# Nanobody mutants against an alpha-L-rhamnosidase C-terminal domain-containing protein

Target, an alpha-L-rhamnosidase C-terminal domain-containing protein from Actinomycetes: MILAQIEEWFHSGLAGIRAGSVAYRSLVVQPKVVGDLTHVKGSYRTPQGMARTEWTRGDGRFRLTVTVPTNTTAEVRVPTLGGRPGPTPDRATFTGVDGGYAVYRVPSGMYTFSTSTR

Starting nanobody binder, numbered sequentially along the chain: DVQLVESGGGLVQPGGSLRLSCAASGDTSRITTRGWYRQAPGKQRELVATIDNKGNKFYADSVKGRFTISRDNAKNTVYLQMNSLRPEDTAVYYCNAEDSRNIWNVKDYWGQGTLVTVSS

Computed backbone of the complex, before any changes:
Amino acid sequence: MILAQIEEWFHSGLAGIRAGSVAYRSLVVQPKVVGDLTHVKGSYRTPQGMARTEWTRGDGRFRLTVTVPTNTTAEVRVPTLGGRPGPTPDRATFTGVDGGYAVYRVPSGMYTFSTSTR
Amino acid sequence: DVQLVESGGGLVQPGGSLRLSCAASGDTSRITTRGWYRQAPGKQRELVATIDNKGNKFYADSVKGRFTISRDNAKNTVYLQMNSLRPEDTAVYYCNAEDSRNIWNVKDYWGQGTLVTVSS
Repeated sequence: MILAQIEEWFHSGLAGIRAGSVAYRSLVVQPKVVGDLTHVKGSYRTPQGMARTEWTRGDGRFRLTVTVPTNTTAEVRVPTLGGRPGPTPDRATFTGVDGGYAVYRVPSGMYTFSTSTR
Repeated sequence: DVQLVESGGGLVQPGGSLRLSCAASGDTSRITTRGWYRQAPGKQRELVATIDNKGNKFYADSVKGRFTISRDNAKNTVYLQMNSLRPEDTAVYYCNAEDSRNIWNVKDYWGQGTLVTVSS
């Protein structure tokens, strides 16, 4: 096992960043909420720039900030954790709830998502 | 400040239909989500349905396919169409308006509630 594969596993698993297409012009962001974790921050260098995620949860809300590099689109899958989607960010398209995730499609930019169990 | 007034509750037989209304007044320009919640005797309040300011809708599994949330922006009113009602839908129904533009400081507004009783 090489260190690069371990780093890729951490980014794709906990922070949830993976390729949606060849050369990362399309990304899938699907963070996994495991154990008692309340804050995860991750980044991944793509050919178009840095993709970043940061999520927190507390007080019945899950909050996710996603940075999508230039010339890149992303499918963002926000954990609902048994709750409902928060407001849809500007320039984001909400496509529905699928398997416990609120699903959005976004162009390049920075976006903040939320879900609520309250 | 936002004020919410529910109406349309009542007694209905199983299988029947009922339409709830929630009129909002005051400054609603900051409201991002409108919704319906319900609380049956001895139970915690639970989510029924929401509609955001872009028209995206969400339903609890227990009501999906039977209830429809909608909004009339001209009347500043949100509706809950309840079809195929069951005795377990009996509860006080509350409408909610939420300002979550700052997701770190969410503000909620609630109506006083309207009783729905589903019984033969």

All structures and binding outcomes described here were computed, not measured.

1. With R30->G, I103->V and V106->G, the binder ranked worse than the starting design. In CDR3, I103 had rested against target R63, T112 and S114, and V106 against target R61, while binder R30 had no consistent partner. The mutant could not be placed reliably, leaving the responsible swap unknown.

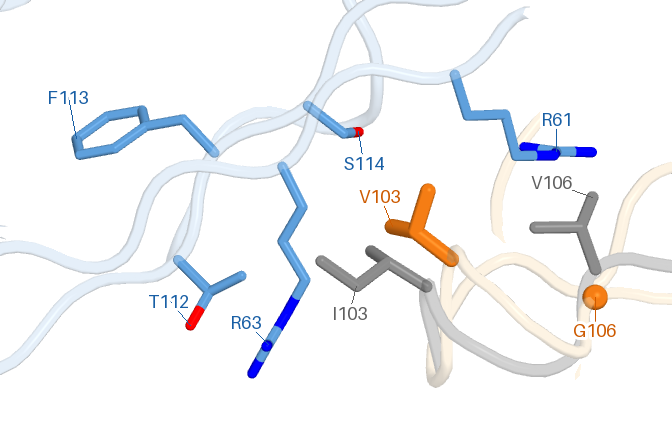
I103->V and V106->G near target R61, R63, T112 and S114, with old side chains gray, new ones orange and target residues blue. Each close-up shows one of several predicted models, with close polar atoms joined by dashes; the text follows the consensus of the predictions, so the two can differ.

2. Combining T50->I, F58->V and W104->Y was predicted to destabilize the complex. Binder T50 had only grazed target R84, but F58 had covered target R84, P85 and V97, and W104 had met target T56 and R63. No dependable pose emerged; shrinking these aromatic side chains may have cost packing surface.

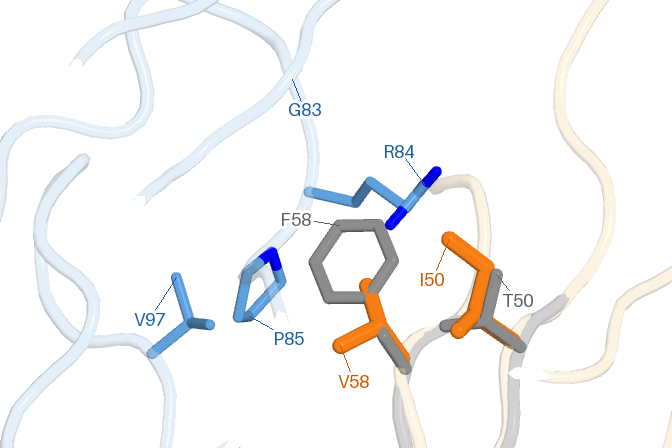
F58->V and T50->I, laid onto the earlier pose, near target R84, P85 and V97.

3. Predicted binding was reduced by D52->S with I103->Y. In CDR2, D52 had hydrogen-bonded to target T88, which a shorter, neutral serine might do less well. The mutant's position was uncertain, and that effect could not be separated from the tyrosine's.

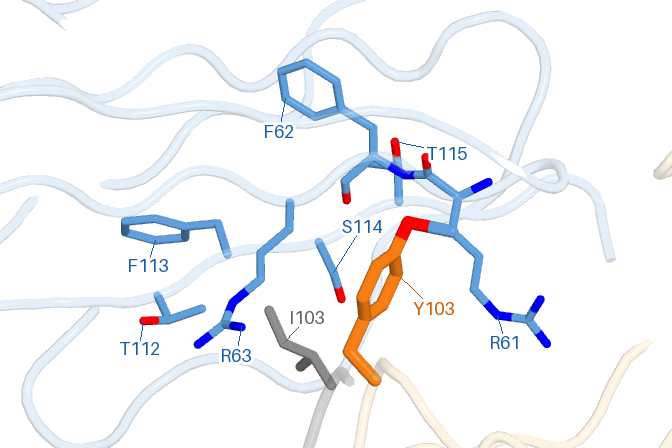
I103->Y near target R61, R63, T112 and S114.

4. The modelled interface deteriorated with E98->D and V106->E. Binder E98 had formed salt bridges with target R61 and R84, and V106 had leaned on that same R61. Aspartate kept the charge but perhaps lacked the reach, although no trustworthy pose was available to show this.

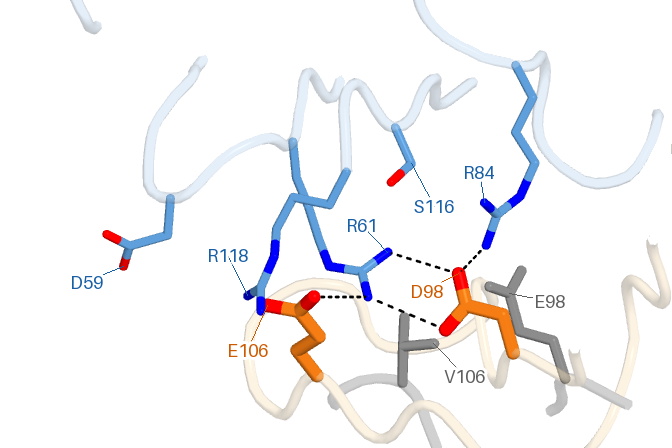
E98->D and V106->E near target R61 and R84.

5. The CDR3 swaps I103->W and D108->M were together predicted to be harmful. They put a bulky ring at the position facing target R63, T112 and S114, and removed an acid that had brushed target R61. With the docking unresolved, the old contacts did not reveal the cause.

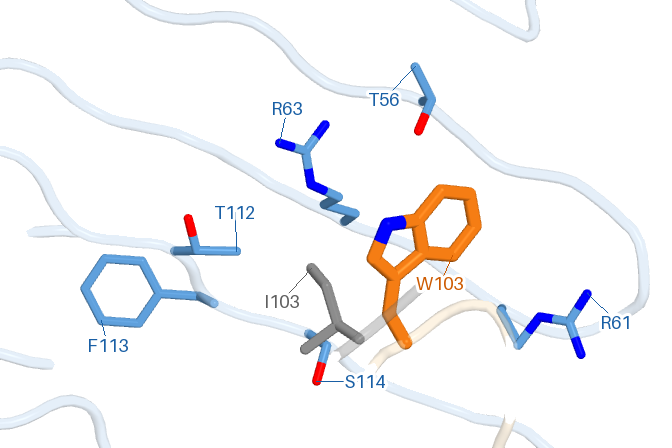
I103->W near target R63, T112 and S114.

6. The mutant carrying I103->S and V106->H ranked worse. Both swaps made nonpolar CDR3 residues polar, opposite target R63 and R61 respectively. No convincing complex was found, but every replacement of binder V106 had now accompanied a decline, suggesting that valine suited the arginine's aliphatic stem.

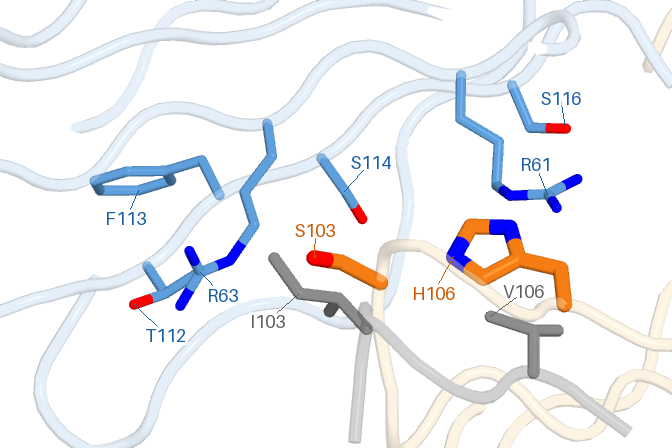
I103->S and V106->H near target R61, R63 and S114.

7. Introducing T50->P, N56->K and S100->N reduced predicted binding. Binder N56 had hydrogen-bonded to target T88 and lain against F94, while binder S100 had touched target P87. The mutant lacked a well-defined pose. Lysine may have fitted the asparagine's site poorly, or proline may have distorted the binder's strand.

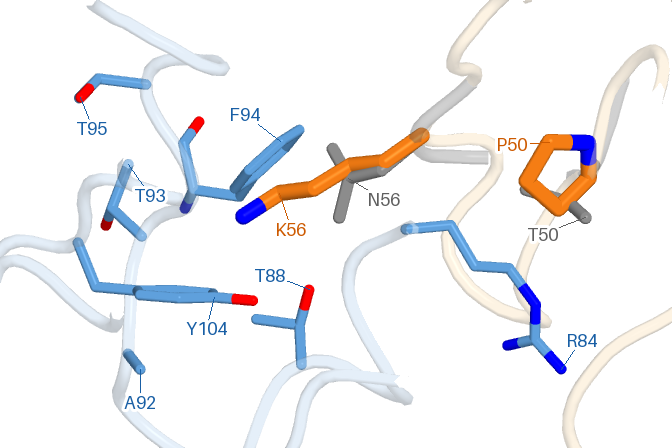
N56->K and T50->P, laid onto the earlier pose, near target R84, T88 and F94.

8. I103->G alone left predicted binding essentially unchanged. Glycine gave up the packing on target R63, T112 and S114, but the backbone hydrogen bond to R63 passed to neighboring binder N102. The isoleucine side chain thus seemed dispensable, hinting that the accompanying swaps mattered in earlier mutants at this position. The starting design was retained.

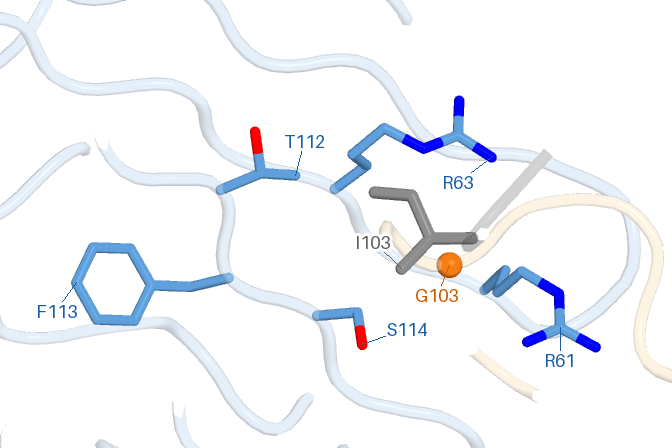
I103->G near target R63, T112 and S114.

9. Together, K54->T, F58->L and I103->L were predicted to destabilize the complex. Binder K54 had formed a salt bridge with target D90 and a hydrogen bond to the P89 backbone. The mutant's placement was unreliable, but losing that charge, or the binder's F58 ring over target R84, P85 and V97, was a plausible cause.

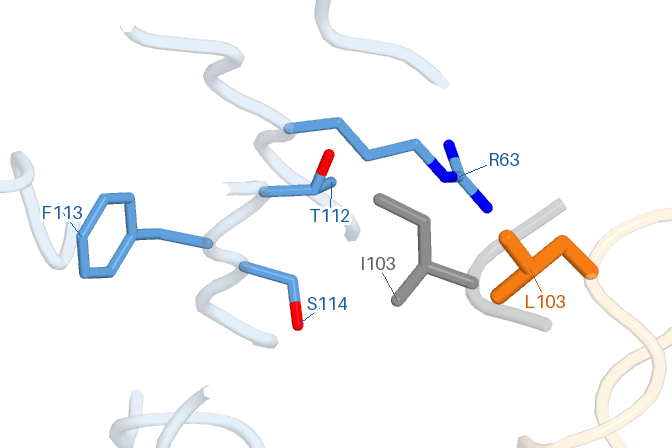
I103->L, laid onto the earlier pose, near target R63, T112 and S114.

10. With K57->P in CDR2, the binder ranked far better and became the best design so far. Both residues only skimmed target F94, so direct contacts did not explain the gain; proline may have stiffened CDR2 in a useful shape. Elsewhere, binder I103 shifted onto target R61 and S116, its backbone now bonding to R61. Binder K54 lost its bond to target P89, E98 its salt bridge to target R61, and S100 its packing on target P87.

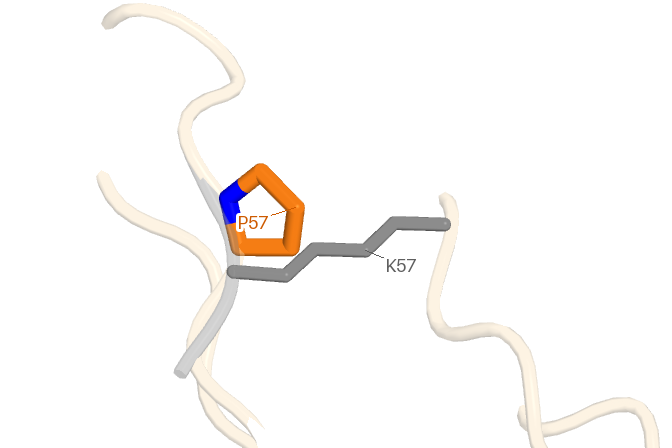
K57->P, with no target residue close enough to be drawn.

11. Adding T50->F, D52->E and I103->V to the best design so far was predicted to be harmful. Binder F50 still packed on target R84, E52 kept the hydrogen bonds to target T88, and V103 moved back toward target R63. Binder E98 regained its salt bridge to target R61, but K54 lost the one to target D90, and W104 left target R57 and R61. These losses may have outweighed the gains.

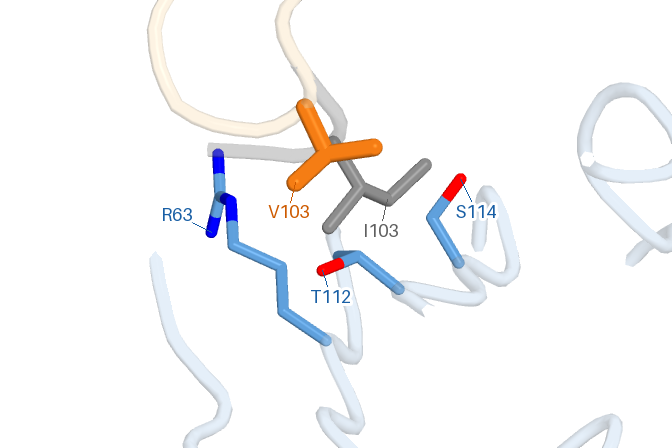
I103->V, with the old binder laid onto the new pose, near target R63, T112 and S114.

12. Predicted binding was sharply reduced by K54->Y, N56->L and S100->F. The CDR2 swaps removed the charge paired with target D90 and an amide bonded to target T88, while phenylalanine added bulk near target P87. No credible pose remained, consistent with this target loop needing polar partners.

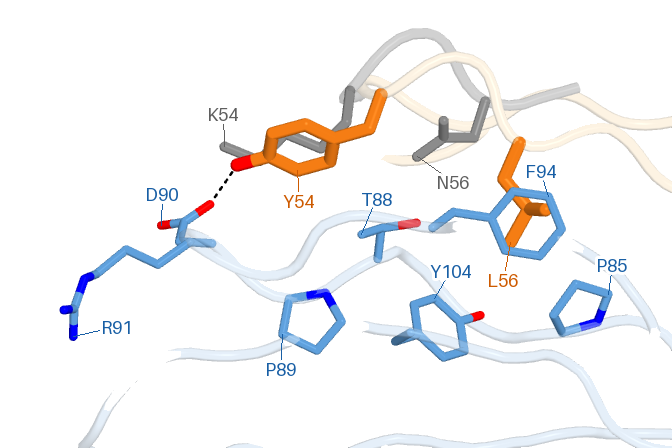
K54->Y and N56->L near target T88, P89, D90 and F94.

13. The mutant with D52->L, K54->L and S100->W ranked far worse. Leucine side chains could reproduce neither the hydrogen bonds to target T88 nor the salt bridge to target D90, and tryptophan may have crowded target P87. Without a settled pose, these explanations remained tentative.

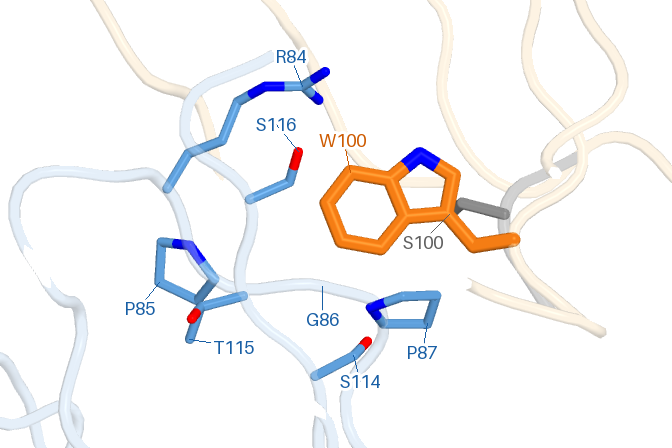
S100->W near target P85, G86 and P87.

14. On introducing T33->S and N56->L, the modelled interface deteriorated severely, and no secure placement was found. In CDR1, T33 had made only glancing contact with target R84 and P87. Losing the hydrogen bond from binder N56 to target T88 seemed the likelier cause, though that swap was never tested alone.

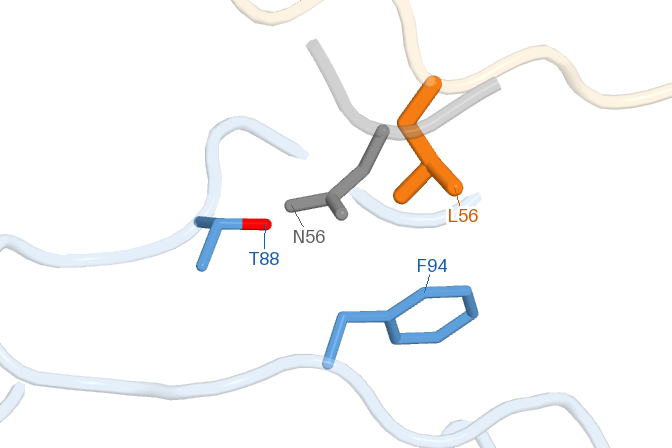
N56->L near target T88 and F94.

15. T33->I, R34->M and T50->Q were jointly predicted to stabilize the complex, giving a new best design so far. Binder I33 packed on target G86 and P87, where threonine had made little contact. Binder Q50 kept the packing on target R84 and added hydrogen bonds to it and the P85 backbone, probably through its longer, polar side chain. Binder position 34 still had no lasting partner, while S100 returned to target P87 and I103 to target R63. No single swap could be credited.

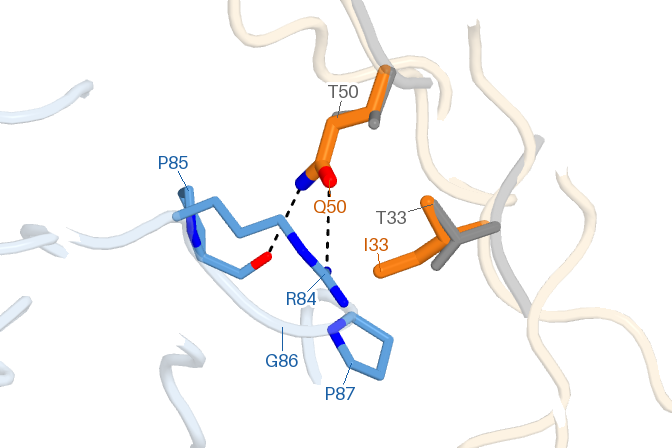
T33->I and T50->Q near target R84, P85, G86 and P87.

16. Predicted binding improved with N53->D and I103->L, and both were carried forward. Binder position 53 stayed out of regular contact. Leucine kept the backbone bond to target R63 and the packing on R63, T112 and S114, and also reached P87, while binder K54 gained a bond to the target T88 backbone. Leucine's wider coverage may have helped, but it had also appeared in the lower-ranking mutant 9, so its partners probably mattered.

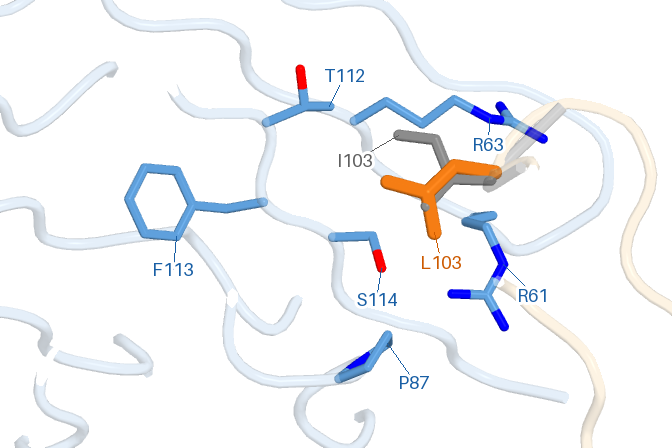
I103->L near target R63, P87, T112 and S114.

17. E98->W with S100->R was predicted to be very harmful. Tryptophan removed the binder's acid between target R61 and R84, and arginine replaced the small residue beside target P87. The pose became indeterminate, perhaps because salt bridges were lost and positive charge was added near the target's arginines.

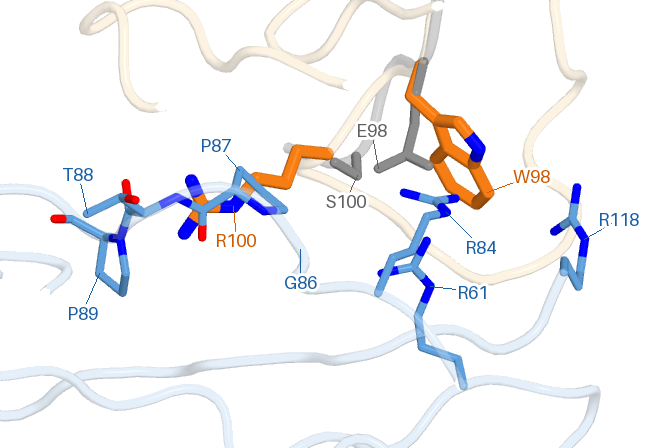
E98->W and S100->R, laid onto the earlier pose, near target R61, R84 and P87.

The best design overall was mutant 16, which carried T33->I, R34->M, T50->Q, N53->D, K57->P and I103->L. It ranked far better than the start and had a confidently predicted interface.

Final sequence: DVQLVESGGGLVQPGGSLRLSCAASGDTSRITIMGWYRQAPGKQRELVAQIDDKGNPFYADSVKGRFTISRDNAKNTVYLQMNSLRPEDTAVYYCNAEDSRNLWNVKDYWGQGTLVTVSS

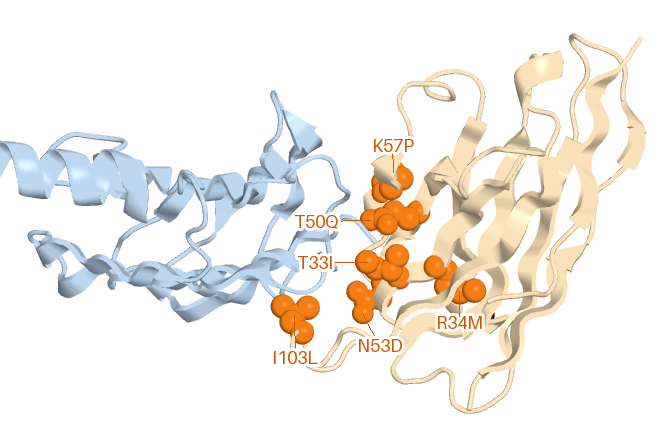
The final complex, with the target pale blue, the binder pale orange and side chains that differ from the start as orange spheres.

The predictions favored a binder that gripped the target's R84 to D90 loop with both polar and packing contacts. Target R84 took hydrogen bonds from binder Y37 and Q50, packing from L47 and aromatic F58, and a salt bridge from E98, which also reached target R61. Target T88 was served by binder D52 and N56, target D90 by the positive K54, and target P87 by binder T32, I33 and the small S100. On the target's strands, R63 met binder L103 and W104, and R61 met binder V106, although position 103 tolerated glycine. Proline at binder position 57 gave the only gain traceable to one swap, despite scant contact.

The predictions disfavored hydrophobic replacements at binder positions 52, 54 and 56, larger residues at 100, smaller ones at 58, and loss of E98 or V106. Those swaps were all made in combination, so the evidence against any one of them remained indirect.